# Mutational analysis of a minibinder against a helix-turn-helix protein

The starting design is a 73-residue minibinder that lays two helices and their connecting loop against a helix-turn-helix domain-containing protein from Acetobacteraceae.

Target sequence: MTASTPPRRGAPARPPAKLLTIRQTAEILSVCDKTVRRLIAAEVLRALRVGRSLRVSEADLQVYLARCREGDTHVR

Starting design: GPAEVDRLIDRAIDIGEAIVDEIDRRVRAAQGLPPQEPEEAAEPVPPAVQAAYNRAWNISFSIAREIHRRYYG

Binder helix 1 presents an acidic face to a basic stretch of the target: its D10, D14 and E17 form salt bridges with target R38, K34 and R37, respectively, and its D21 and D24 both pair with target R52. The loop runs past target V50, G51, R52 and R55. From helix 2, binder Y53 rests on target G51 and R52, binder W57 on target R49 and L54, and binder F61 on target I40 and A41. All structures and binding outcomes here are computed, with no experimental measurement behind them.

## 1. F61W+A64L

For the F61W+A64L variant, binding is predicted to be worse than for the starting design. In helix 2, binder F61 originally sits against target I40 and A41, and binder A64 grazes the same alanine. Two larger side chains may crowd this patch, but the variant cannot be placed reliably on the target, so its contacts are unknown. Neither mutation is kept.

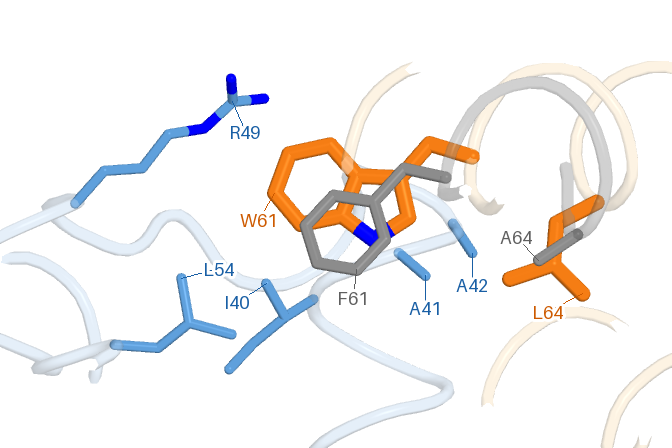
F61W+A64L near target I40, A41 and A42, with old side chains in gray, new ones in orange and target residues in blue. These views use one predicted model apiece and draw its polar contacts as dashes; the text goes by what most predictions agree on, which may be fewer bonds.

## 2. A42P+V45P+W57L

The predictions suggest that A42P+V45P+W57L may well bind less tightly than the starting design, which is retained. As prolines, binder loop positions 42 and 45 give up their contacts with target V50, R55 and G51. In helix 2, binder L57 still meets target R49 but no longer reaches target L54. Other contacts shift too, and binder Q36 loses its backbone hydrogen bond to target R52. A stiffer loop, the smaller side chain at 57, or both could be responsible.

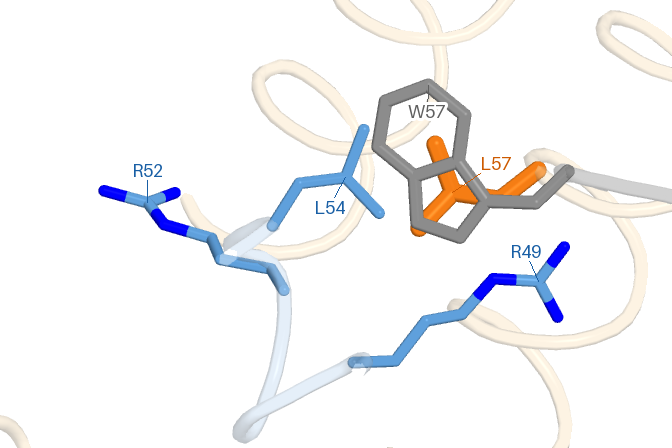
W57L, shown with target R49, R52 and L54.

## 3. E39D+A41L

By the model's reckoning, E39D+A41L is about as good a binder as the starting design, and it is not adopted. In the binder loop, D39 loses the glancing contacts that glutamate makes with target T21 and R55, while L41 only brushes target R55, as alanine does. Both positions appear peripheral. The backbone hydrogen bond from binder Q36 to target R52 also disappears, at no evident net cost.

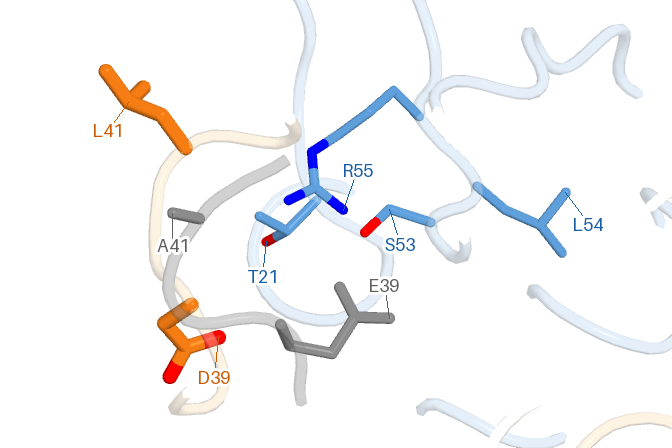
E39D+A41L, shown with target T21, S53, L54 and R55.

## 4. E17Q+H68R

For E17Q+H68R, the modelled interface binds better, and this becomes the best design so far. In helix 1, binder Q17 gives up the glutamate's salt bridge and only skims target R37 and R52. In helix 2, binder H68 has no lasting contact, whereas arginine lies against target R76 and hydrogen-bonds to its backbone. This longer reach to the target's C-terminus is a plausible source of the gain, although neither mutation is tested separately.

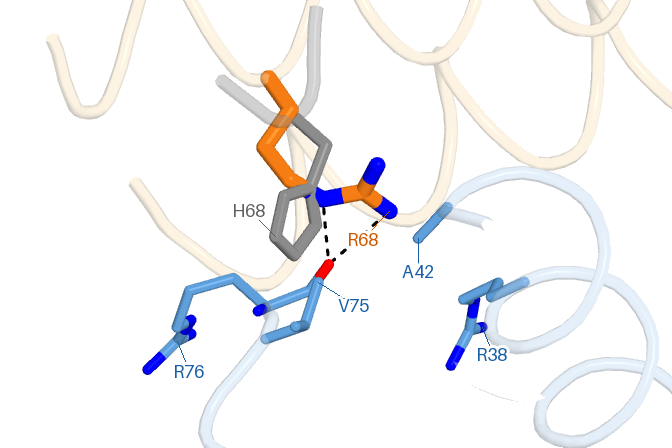
H68R, shown with target R38, A42, V75 and R76.

## 5. A48E

Taken alone, A48E is expected to bind about as tightly as the best design so far. Binder position 48, early in helix 2, makes no consistent contact with the target as either alanine or glutamate. The added charge apparently has no partner, and alanine stays.

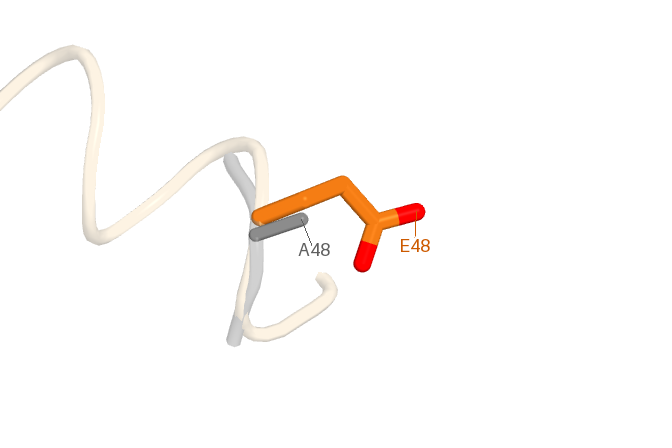
A48E, with no target residue close enough to be drawn.

## 6. E37L

By the model's reckoning, E37L is a stronger binder than the best design so far, and it is carried forward. This binder loop residue makes a backbone hydrogen bond to target R52 both before and after the mutation, so the contacts do not explain the gain. An effect on the shape of the acidic loop is one possibility.

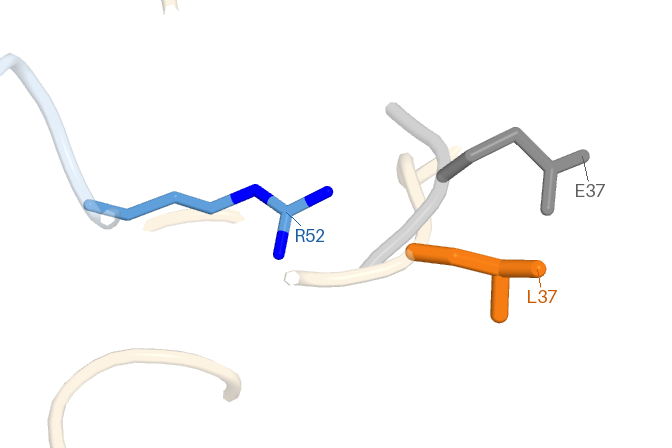
E37L, shown with target R52.

## 7. A42F

For A42F, predicted binding is worse than for the best design so far, and the mutation is dropped. In the loop, binder A42 rests on target V50. Phenylalanine keeps that contact and adds target L19 and R55, while binder R68 settles against target V75. The extra contacts do not account for the decline, though fitting a bulky ring here may strain the loop.

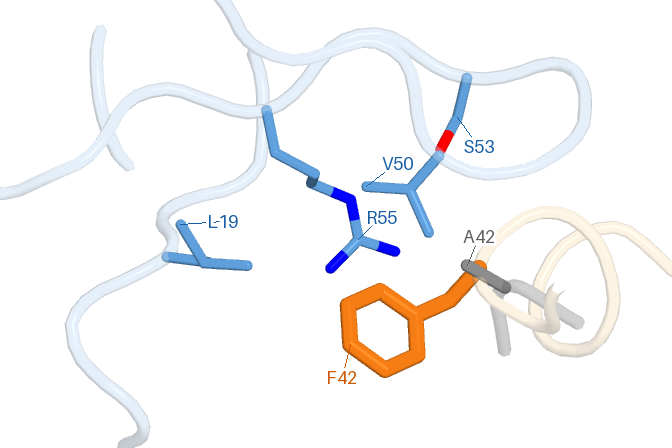
A42F with target L19, V50, S53 and R55, the previous binder overlaid on the new pose.

## 8. N54H

On its own, N54H is expected to bind less tightly than the best design so far, so asparagine stays. In helix 2, binder N54 has a backbone hydrogen bond with target R49. Histidine lies against that arginine and hydrogen-bonds to it, but the backbone interaction is gone, as is the bond from binder R65 to the backbone of target A41. The ring may disturb how helix 2 is seated.

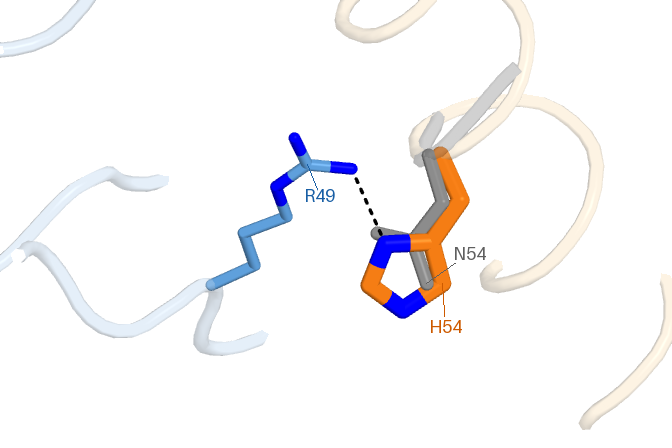
N54H, shown with target R49.

## 9. N54Y+R68K+Y72L

The model rates N54Y+R68K+Y72L a far weaker binder than the best design so far, and all three helix 2 mutations are discarded. Binder Y54 leans on target R49 without the backbone hydrogen bond. Binder K68 loses the arginine's now faint contacts with target V75 and R76, and binder L72 loses the tyrosine's packing against target R76. Elsewhere, binder V45 no longer rests on target G51, and binder R65 loses its bond to the backbone of target A41. The large decline may be cumulative.

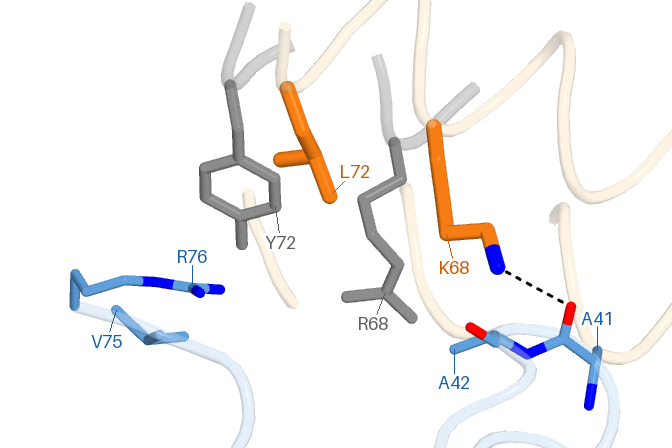
R68K+Y72L, shown with target A41, A42, V75 and R76.

## 10. D24E+E39Q

For D24E+E39Q, the computed interface binds worse than that of the best design so far, and the pair is not kept. In helix 1, binder E24 preserves the aspartate's packing and salt bridge with target R52. In the loop, binder Q39 loses only marginal contacts with target I22 and R55. These changes explain little, although a longer acid may fit less comfortably, or removing a negative charge may reduce attraction to the basic target.

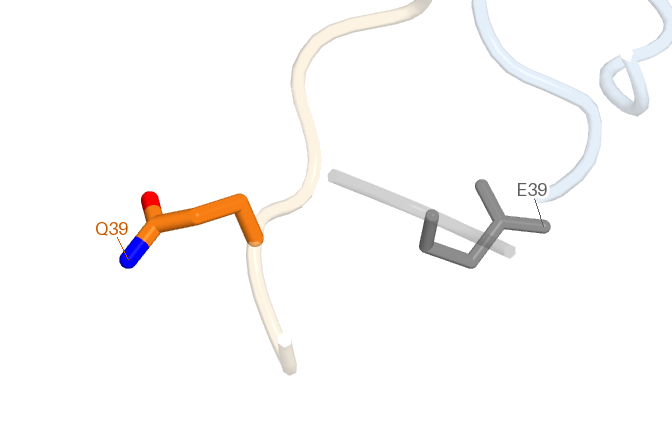
E39Q, with the previous binder overlaid on the new pose and no target residue near enough to draw.

## 11. Q36Y+Y53L

According to the predictions, Q36Y+Y53L may well bind less tightly than the best design so far, which stands. In the loop, binder Y36 stays against target R52 but lacks the glutamine's backbone hydrogen bond. In helix 2, binder L53 still covers target G51 and R52, yet binder W57 loses contact with target R52 and S53, and binder R65 loses its bond to the backbone of target A41. The original pair may help organize the packing around target R52.

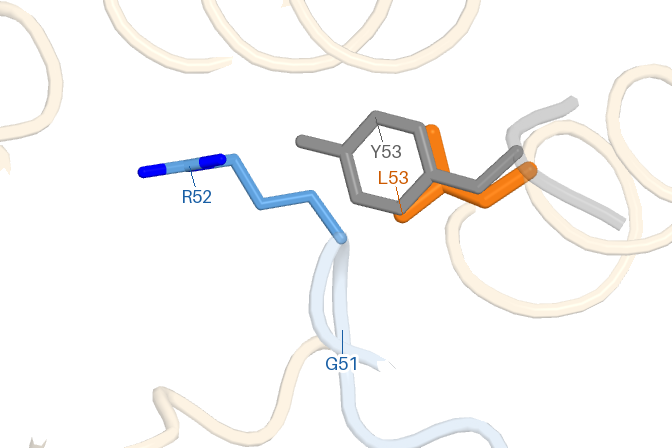
Y53L, shown with target G51 and R52.

## 12. R11N+Q31L+P38E

By the model's reckoning, R11N+Q31L+P38E is a stronger binder, and it becomes the best design so far. Binder positions 11 and 31 in helix 1 have no lasting target contact before or after, and loop position 38 only grazes target R52 in both designs. Binder L37 even loses its backbone hydrogen bond to that arginine, so the contacts leave the gain unexplained. Removing an arginine and adding a glutamate makes the binder more negative, which may suit this basic surface.

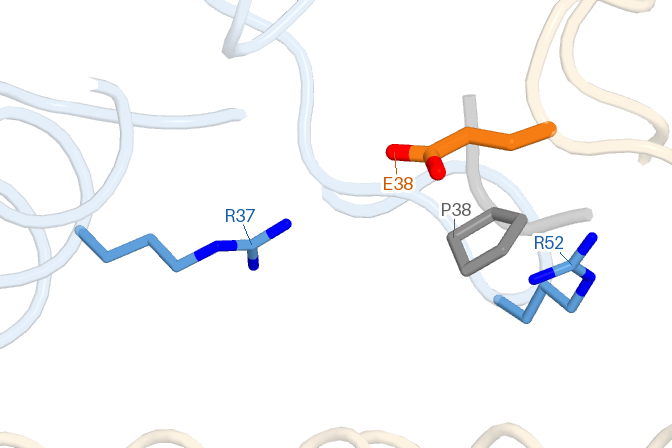
P38E, shown with target R37 and R52.

## 13. G1P+E66R

For G1P+E66R, predicted binding is about the same as for the best design so far, and neither mutation is adopted. Binder position 1 at the N-terminus and position 66 in helix 2 engage the target in neither design. The tolerated charge reversal suggests that net charge alone is a poor guide.

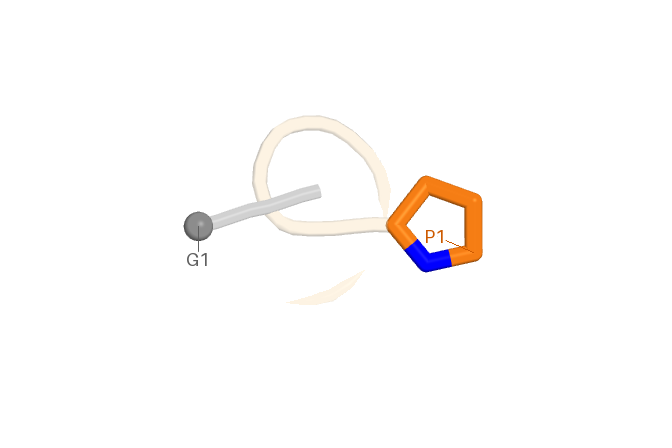
G1P, with the previous binder overlaid on the new pose and no target residue near enough to draw.

## 14. E43G+N54D

Taken together, E43G+N54D is expected to bind far less tightly than the best design so far, and it is discarded. Binder loop position 43 still skims target V50 and G51, while binder D54 keeps the backbone hydrogen bond to target R49 and adds a salt bridge. Binder Q17 and E39 gain contacts with target R37 and S53, respectively, but binder A42 comes off target V50. These mostly favorable-looking changes do not explain so large a drop. Glycine may loosen the loop, or the aspartate may be costly to strip of water.

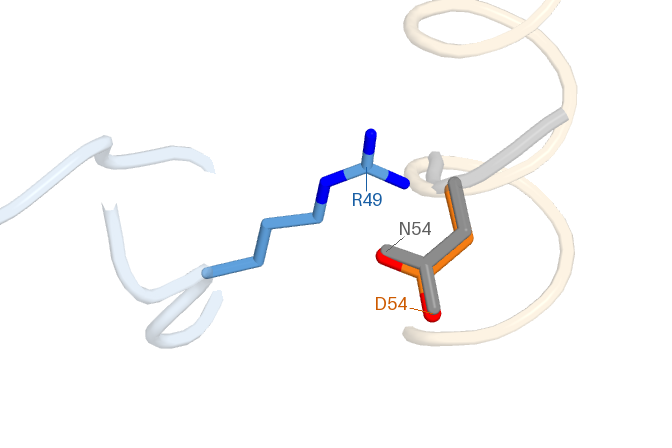
N54D, shown with target R49.

## 15. E43S+Q50L+W57S

The model rates E43S+Q50L+W57S a far weaker binder than the best design so far, and it is not kept. In helix 2, binder W57 spans target R49, R52, S53 and L54, whereas serine scarcely reaches the first of these. Binder L50 loses the glutamine's packing and hydrogen bond at the backbone of target G51, and binder S43 in the loop keeps only a faint touch on that glycine. Binder Q17 switches its hydrogen bond from target R52 to R37, and binder N54 loses its bond to target R49. Removing both a broad aromatic surface and polar anchors probably underlies the decline.

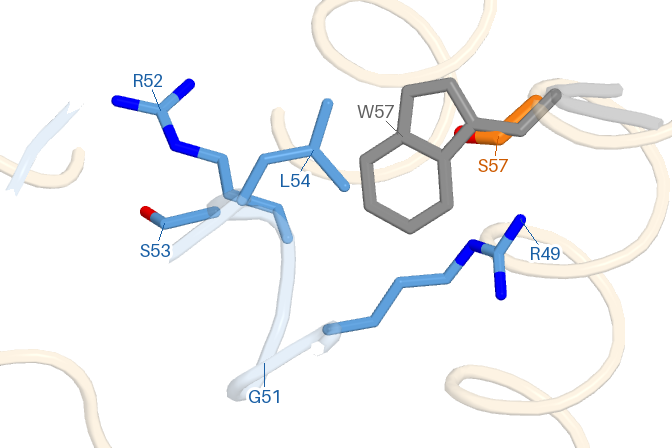
W57S, shown with target R49, G51, R52, S53 and L54.

## 16. A48E

For A48E, now made in the background containing R11N+Q31L+P38E, the modelled interface binds about as well as that of the best design so far. Neither alanine nor glutamate at this binder helix 2 position holds a target contact, and alanine is again retained.

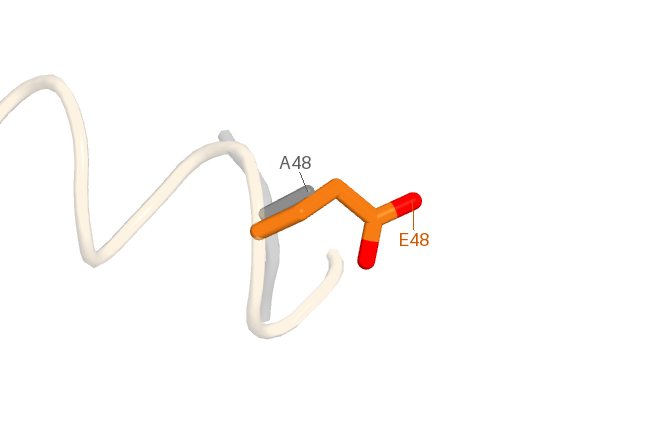
A48E, with no target residue close enough to be drawn.

## The final design and what the target favors

Design 12 is the best overall. It carries R11N+E17Q+Q31L+E37L+P38E+H68R and is predicted to bind far better than the starting design, with a confidently modelled interface.

Final design: GPAEVDRLIDNAIDIGQAIVDEIDRRVRAALGLPPQLEEEAAEPVPPAVQAAYNRAWNISFSIAREIRRRYYG

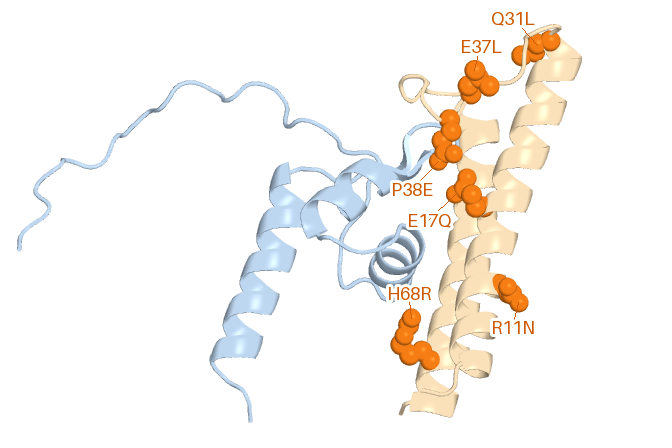
The whole final complex, with the target in pale blue, the binder in pale orange and side chains that differ from the start as orange spheres.

The predictions favor an acidic face on binder helix 1, with D10 and D14 pairing with target R38 and K34, and D21 and D24 with target R52. Binder I13 and V20 add hydrophobic packing, and neutral binder Q17 bonds to the backbone of target R52.

On helix 2, they favor aromatic side chains: binder Y53 over target G51 and R52, W57 across target R49 and R52 to L54, and F61 on target I40 and A41. Amides supply hydrogen bonds, from binder Q50 to target G51 and from binder N54 and N58 to target R49, while binder R65 pairs with target E43. The predicted gains leave these helix 2 residues intact and come mostly from mutations at or beyond the edge of the interface, including a pair that places arginine at binder position 68.

The predictions argue against shrinking binder Y53 or W57, replacing N54, enlarging positions 61 and 64 together, or exchanging the small loop residue A42 for proline or phenylalanine, although only N54H and A42F are tested singly. An added contact or salt bridge does not guarantee better predicted binding. The favored designs keep the acidic face, the aromatic packing and the amide hydrogen bonds together.